Interviewer: The target is an acetyltransferase from Alphaproteobacteria: MQDCFRRAGRQSHIADLVISVHDDFAGRGVGTYILAALIDTADNWHDIRRIELNVFTDNLPAIRLYEKFGFELEGTLRNDAYRDGKYVDAHVMARLR

The starting minibinder is: SKKKFEMNLELNLPSKDSKGKETPVRIRAGVKITKDDGNLTKSLSLSFEIEGKTDAIDKVIEAFEEFRKKVEEEFNQ

The predicted pose of the binder on its target:
């Protein structure tokens, strides 16, 4: 488990971002502030040129939020997870420096 | 009973110490807002944690302090 967050030397320019959200009321700017703070941290990390994340393809609000922060679609992993009796796809998105 | 907004983020950064040993840094940040519609009250909880060693710890703390200030300002509006 810990080793899935380590990068080999050839990938030491990559940061990984994991996000979980529970939202019982309509959109809040608060979520964008915390995301911005972590992205700014990665941007000031001298050797980082790429931040990457995964997001399920049906999570359109999250995809739109990540696009506002400069993340772009790079690929789609088919059958990336099993959820609610079916396989679901996930986008790989990245923000490059 | 109560409604909440909760967001937790983890940023995983590769890093090396002065001897070239891999020393990954993990930064966790969280915000939780709870709203009690019956009493028109709300509460705010913020969390911040750094795991690992880094020369950049002061800059990370500064970013978190700026984030905290912005969230508190918006929460009080």
């Amino acid at each position: 488990m810990q080793d899935c967050f380590r990068r080999a030397g050839r990938q030491s320019h990559i940061a990984d971002l994991v996000i979980s959200v529970h939202d019982d009321f309509a959109g809040r700017g608060v979520g964008t502030y915390i995301l911005a703070a972590l992205i700014d941290t990665a941007d000031n990390w001298h050797d980082i040129r790429r931040i990457e994340l995964n997001v399920f393809t049906d999570n359109l609000p999250a995809i739109r939020l990540y696009e506002k922060f400069g993340f772009e679609l790079e690929g789609t992993l088919r059958n990336d997870a099993y959820r609610d009796g079916k396989y679901v796809d996930a986008h790989v998105m990245a923000r490059l420096r | 009973s109560k409604k909440k907004f909760e967001m937790n983020l983890e940023l995983n950064l590769p890093s090396k110490d002065s001897k070239g040993k891999e020393t990954p840094v993990r930064i966790r940040a969280g915000v939780k807002i709870t709203k009690d519609d019956g009493n028109l009250t709300k509460s705010l909880s913020l969390s911040f944690e750094i795991e690992g060693k880094t020369d950049a710890i002061d800059k990370v703390i500064e970013a978190f302090e700026e984030f905290r200030k912005k969230v508190e300002e918006e929460f009080n509006q």

Designer: All structures and binding effects here are predicted from computer models, not measured.

Interviewer: One mutant has serine in place of binder Phe5, arginine in place of Asn12, and tryptophan in place of both Leu13 and Thr54. Binder Phe5 touches target Asp23, Phe25 and Val30, Asn12 meets target Phe5 and Asp16, and the other two touch target Trp45, with Leu13 also reaching Ala42. Does this reduce binding?

Designer: Yes, predicted binding falls sharply, and no reliable pose emerges. Lost hydrophobic contact or crowding could be responsible, but no single substitution can be blamed.

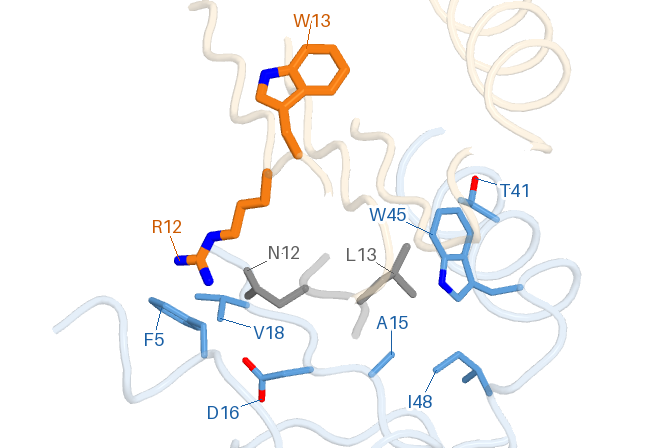
Binder Trp13 and Arg12 overlaid on the earlier pose near target Phe5, Asp16 and Trp45, with old side chains gray, new ones orange and target residues blue. Each close-up shows one of several predicted models, with close polar atoms joined by dashes; only those that persist from model to model count as bonds in the text.

Interviewer: Binder Glu6 pairs its backbone with target His22. Does asparagine in its place loosen the hold?

Designer: Yes, the predicted hold is reduced, and the pose is uncertain. Glutamate's charge or length may matter, though a backbone contact doesn't show why.

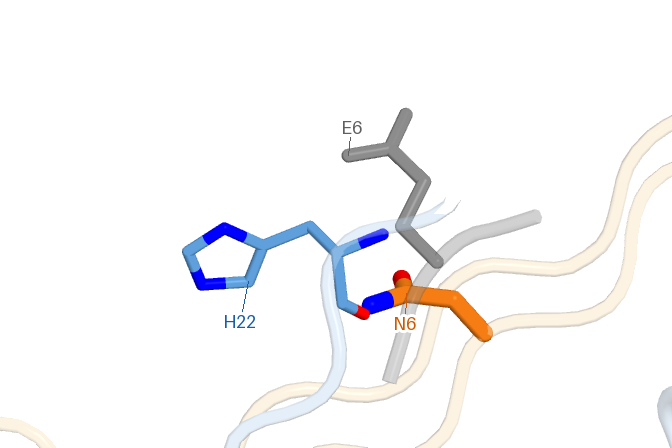
Asparagine in place of Glu6, overlaid on the earlier pose beside target His22.

Interviewer: Ala63, in the binder's helix, grazes target Ala37 and Thr41. With methionine in its place, is binding tighter?

Designer: No, it is predicted to be about as tight. Methionine only brushes Thr41, apparently adding little, so the starting design stays.

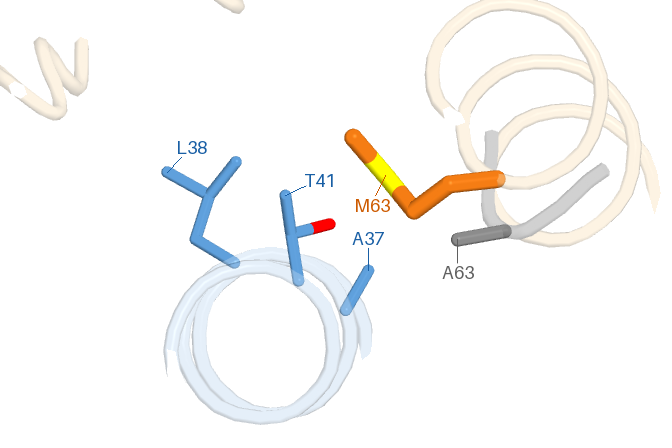
Methionine in place of Ala63, with target Ala37, Leu38 and Thr41.

Interviewer: Binder Asn12 touches target Phe5 and pairs backbones with Asp16. If built, would a mutant with proline in its place beat the starting design?

Designer: Probably not; it is predicted to fall short, with no dependable pose. Proline lacks an amide hydrogen and likely disturbs the strand pairing.

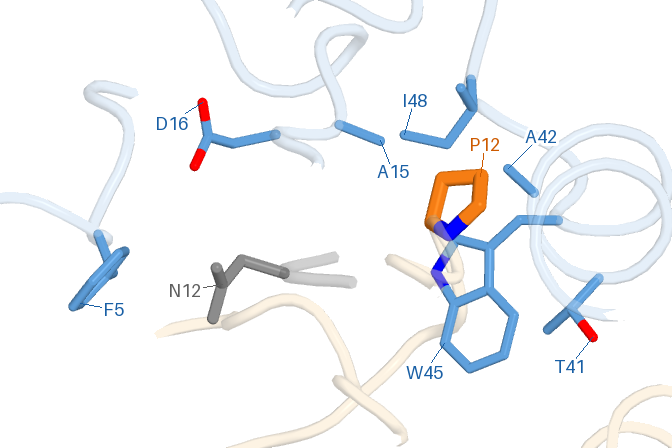
Proline in place of Asn12, overlaid on the earlier pose near target Phe5 and Asp16.

Interviewer: Would proline in place of binder Leu13, which rests against target Ala42 and Trp45, count as affinity-maturing?

Designer: No, it greatly erodes predicted affinity. The pose is unresolved, but I suspect proline cannot fill this hydrophobic patch as leucine does.

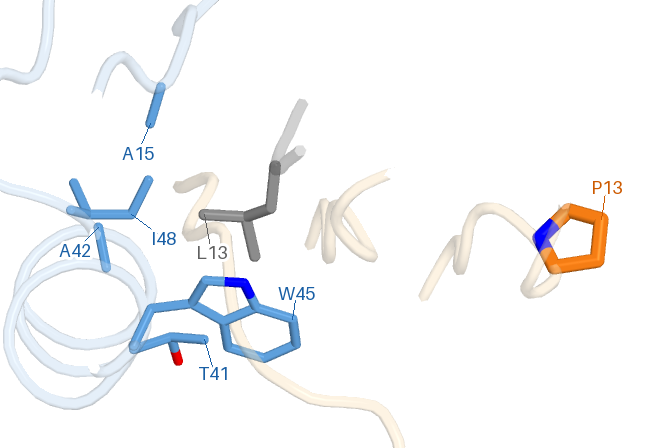
Proline in place of Leu13, overlaid on the earlier pose near target Ala42 and Trp45.

Interviewer: Leu9, on the binder's first strand, contacts target Ile19, Ile34, Leu35 and Leu38. With alanine in its place, does the mutant bind more tightly?

Designer: Yes, far more tightly in the prediction, making it the best design so far. Alanine only skims target Val18, Ile19, Ile34 and Leu38. Binder Met7 now reaches Ile19, while binder Phe67 leaves target Ala37. Leucine may have been too bulky to let the strand settle.

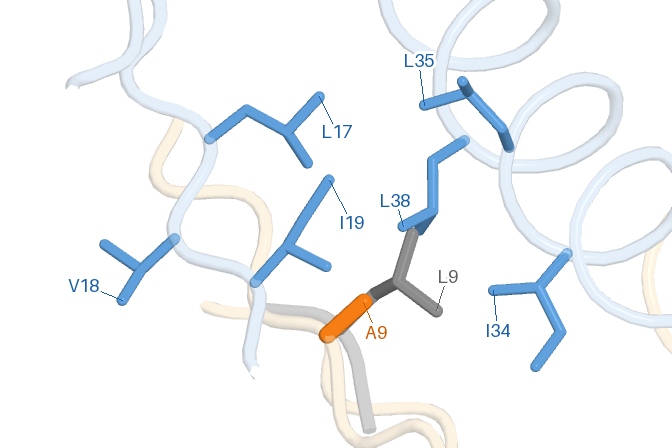
Alanine in place of Leu9, with target Ile19, Ile34, Leu35 and Leu38.

Interviewer: Binder Glu10 pairs its backbone with target Val18. Does alanine in its place reduce binding?

Designer: No, predicted binding holds. The backbone hydrogen bond survives, suggesting the side chain matters little. The substitution isn't adopted here.

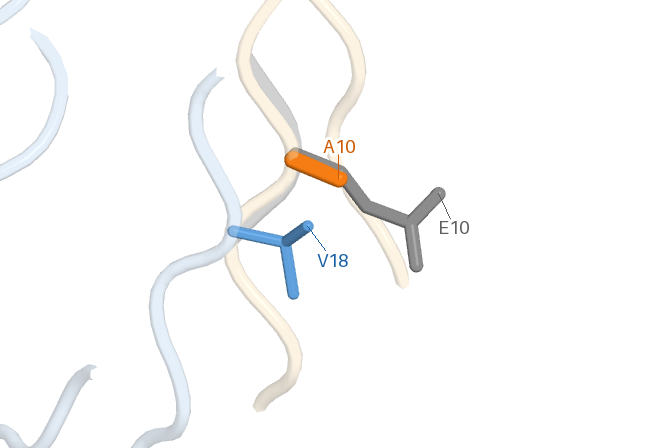
Alanine in place of Glu10, beside target Val18.

Interviewer: Binder Leu13 now lies against target Ala42, Trp45 and Ile48. Does threonine in its place weaken the hold?

Designer: Yes, the predicted hold is much weaker, with no trustworthy pose. Threonine is probably too short and polar for those neighbours.

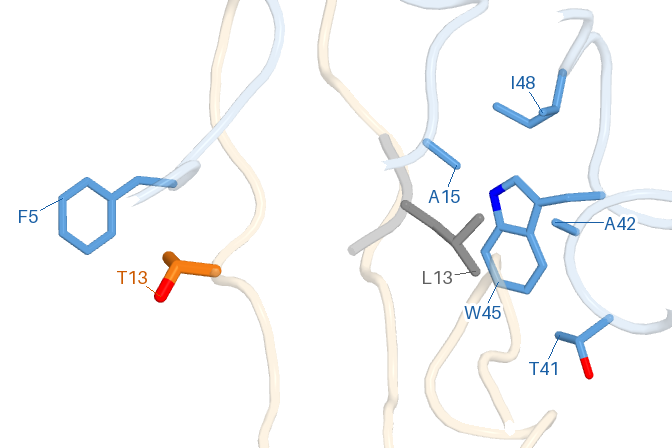
Threonine in place of Leu13, overlaid on the earlier pose near target Ala42, Trp45 and Ile48.

Interviewer: Take alanine in place of binder Glu10, isoleucine in place of Pro14, lysine in place of Ile57 and arginine in place of Glu74. Glu10 pairs with target Val18. Pro14 touches target Arg7, Ser12 and Ile48, and its backbone bonds to Trp45. Ile57 has no lasting contact, and Glu74 grazes target Val30 and Tyr33. Does this mutant bind more tightly than the best design so far?

Designer: Yes, more tightly by prediction, and all four carry forward. Ala10 keeps its pairing, Lys57 still lacks a lasting contact, and Arg74 leans on Tyr33. Binder Ile14 meets target Arg7, Ala8 and Ser12. Binder Lys16 gains a hydrogen bond to Ser12, binder Glu22 reaches Ala8, and Leu13 shifts from target Ala42 to Ala15. Engaging the target loop around Ala8 may help, but this mutant alone cannot assign credit.

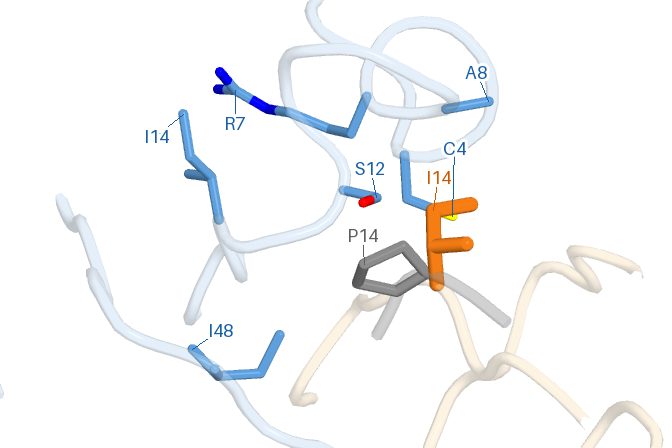
Isoleucine in place of Pro14, with target Arg7, Ala8, Ser12 and Ile48.

Interviewer: Binder Leu13 now touches target Ala15, His46 and Ile48. Would a mutant with phenylalanine in its place beat the best design so far?

Designer: Probably not; its predicted binding falls short. The ring reaches target Ala15, Trp45 and Ile48, so hydrophobic contact alone seems insufficient. Leucine's shape probably fits better.

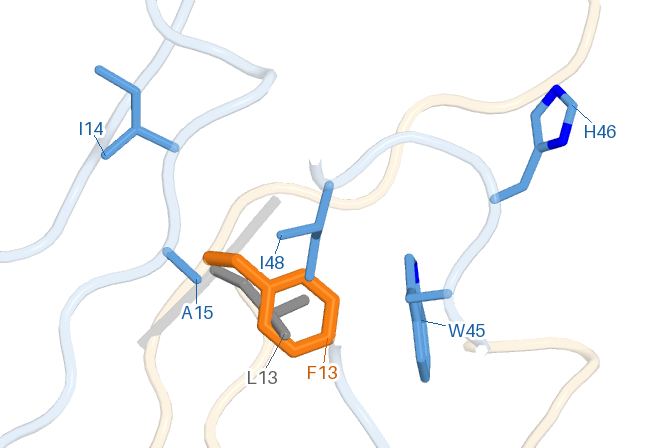
Phenylalanine in place of Leu13, with target Ala15, Trp45, His46 and Ile48.

Interviewer: Binder Ile14 contacts target Arg7, Ala8 and Ser12. Would restoring proline in its place mature affinity?

Designer: No, it erodes predicted affinity. Proline touches target Ser12, Ile14 and Ile48, but the new contacts of binder Leu13, Lys16 and Glu22 vanish. This reversal isolates a contribution from isoleucine, which may position its neighbours against the target.

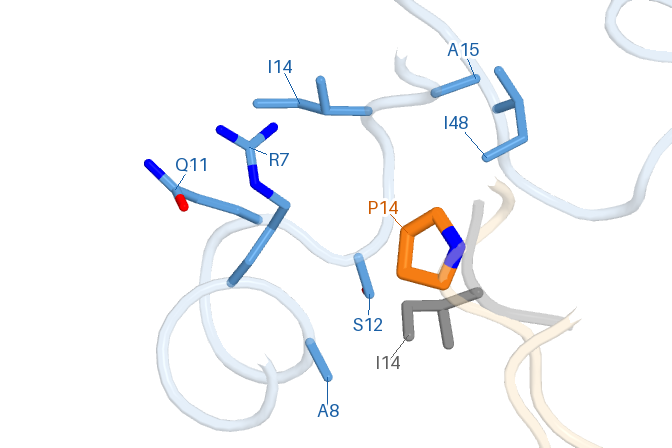
Proline in place of binder Ile14, with target Ala8, Ser12, Ile14 and Ile48.

Interviewer: Binder Asn8 pairs backbones with target Ser20. With serine in its place, is binding tighter?

Designer: No, predicted binding is essentially unchanged, probably because the pairing persists. Asn8 stays.

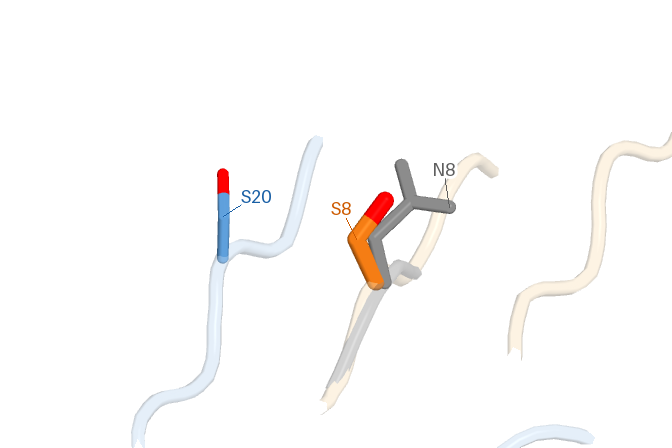
Serine in place of Asn8, beside target Ser20.

Interviewer: Binder Lys3 lies against target Asp24 and Phe25. Does serine in its place reduce binding?

Designer: No, it increases predicted binding and carries forward. Serine keeps only the Phe25 contact. Binder Phe5 gains target Val21, Asn12 fits against target Asp16, and binder Val60 moves from target Thr41 to Trp45, although binder Met7 and Ala56 lose contacts. The smaller side chain may let the binder seat better.

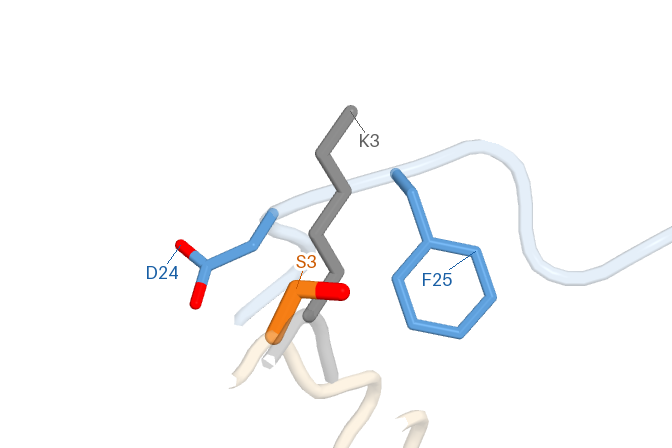
Serine in place of Lys3, with target Asp24 and Phe25.

Interviewer: Binder Phe5 now touches target Val21, Asp23, Phe25 and Val30. Does leucine in its place loosen the hold?

Designer: No, the predicted hold is about the same. Leucine retains Asp23 and Phe25, which apparently suffices. Phenylalanine stays.

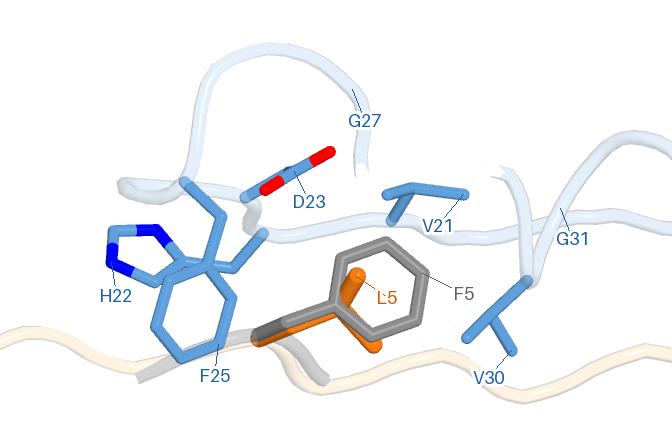
Leucine in place of binder Phe5, with target Val21, Asp23, Phe25 and Val30.

Interviewer: Ile27, on the binder's second strand, brushes target Leu38 and Thr41. Does phenylalanine in its place give tighter binding?

Designer: No, the modelled binding is about as tight, so Ile27 stays. The ring settles against target Thr41 and Trp45, but binder Leu13 loses target Ala15, perhaps offsetting the gain.

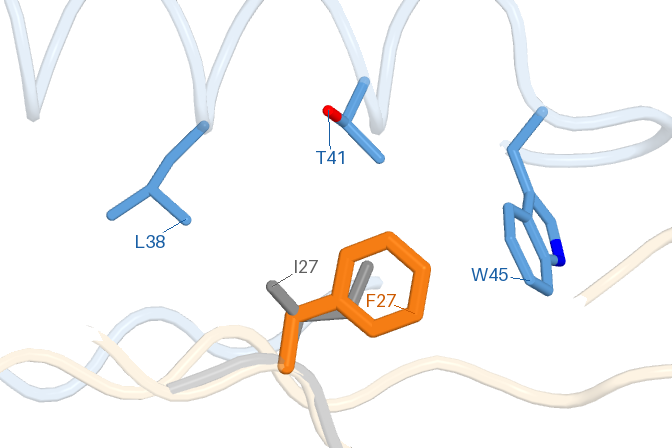
Phenylalanine in place of Ile27, with target Leu38, Thr41 and Trp45.

Interviewer: Binder Arg74 rests on target Tyr33. Would a mutant with lysine in its place beat the best design so far?

Designer: Probably not; they are predicted to be even, and arginine stays. Lysine also lies against Tyr33, suggesting either long, positive side chain suits that ring.

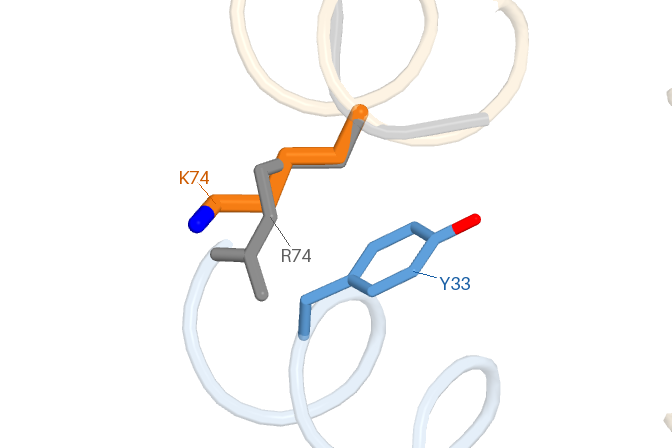
Lysine in place of Arg74, beside target Tyr33.

Interviewer: Would valine in place of binder Glu6, the backbone partner of target His22, mature affinity?

Designer: No, predicted affinity declines. The pairing remains, but despite gains elsewhere, binder Leu11, Asn12 and Val25 lose packing against target Leu17, Asp16 and Trp45, respectively. As with asparagine, losing glutamate's charge or length may be the cost.

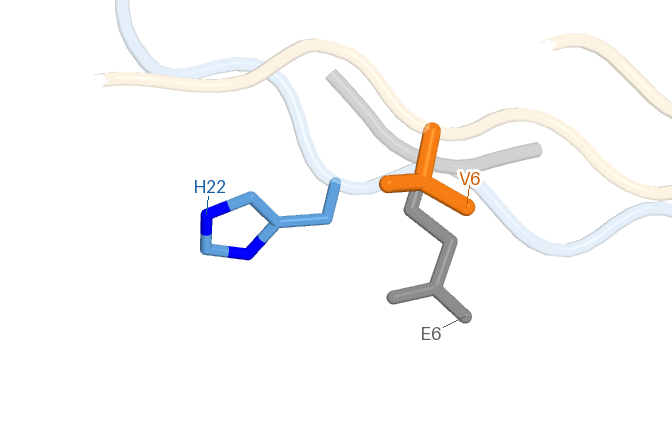
Valine in place of Glu6, beside target His22.

Interviewer: Consider methionine in place of binder Phe5, glycine in place of Ala9, isoleucine in place of Asn12 and histidine in place of Arg26. Phe5 touches target Val21, Asp23, Phe25 and Val30, and Ala9 skims target Val18, Ile19 and Leu38. Asn12 hydrogen-bonds to target Asp16, while Arg26 has no consistent contact. Does this mutant bind more tightly than the best design so far?

Designer: No, predicted binding is far weaker. Met5 loses Val21 and Val30, Gly9 makes only glancing contacts, and His26 makes no stable ones. Ile12 keeps the backbone pairing with Asp16 but loses the additional hydrogen bond. That loss or glycine's flexibility could matter, but the effects cannot be separated.

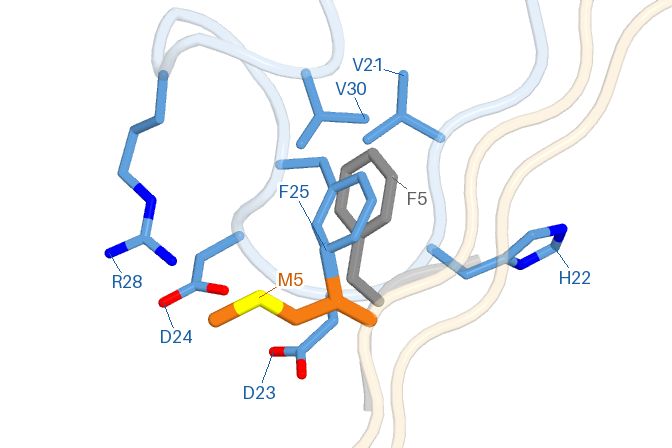
Methionine in place of binder Phe5, with target Val21, Asp23, Phe25 and Val30.

Interviewer: Which design is best overall?

Designer: The one carrying Ser3, Ala9, Ala10, Ile14, Lys57 and Arg74, which has a confidently modelled interface and far better predicted binding than the start: SKSKFEMNAALNLISKDSKGKETPVRIRAGVKITKDDGNLTKSLSLSFEIEGKTDAKDKVIEAFEEFRKKVEERFNQ

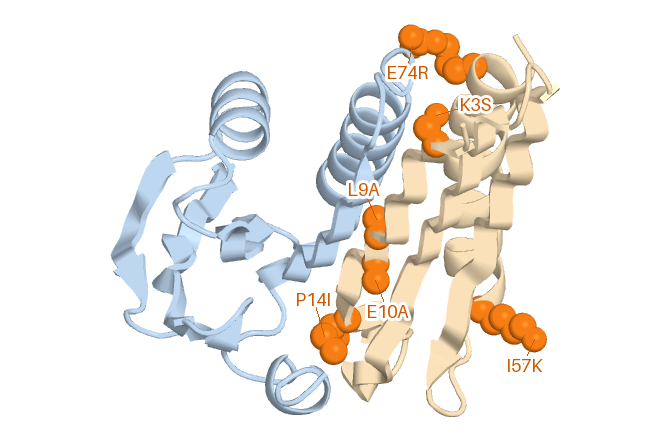
The final complex, with the target pale blue, the binder pale orange and side chains that differ from the start as orange spheres.

Interviewer: What does this target want from a binder?

Designer: The predictions favor a strand whose positions 4, 6, 8, 10 and 12 pair backbones with target Asp24, His22, Ser20, Val18 and Asp16. Positions 8 and 10 tolerate smaller side chains, while glutamate at 6 and asparagine at 12 do best among those tried.

Between them, the favored side chains are hydrophobic and closely sized: phenylalanine or leucine at 5 against target Phe25, Met7 against target Ile34, a small alanine at 9, Leu11 against target Leu38, and leucine at 13 beside target Trp45 and Ile48. Flanking these, serine is favored at 3, and isoleucine at 14 by the target's Ala8 loop. On the binder's helix, arginine or lysine at 74 suits target Tyr33.

The predictions argue against proline at 12, 13 or 14, leucine's bulk at 9, and every tried replacement for Glu6 or Leu13. Extra bulk at 27 or 63 brings no expected gain.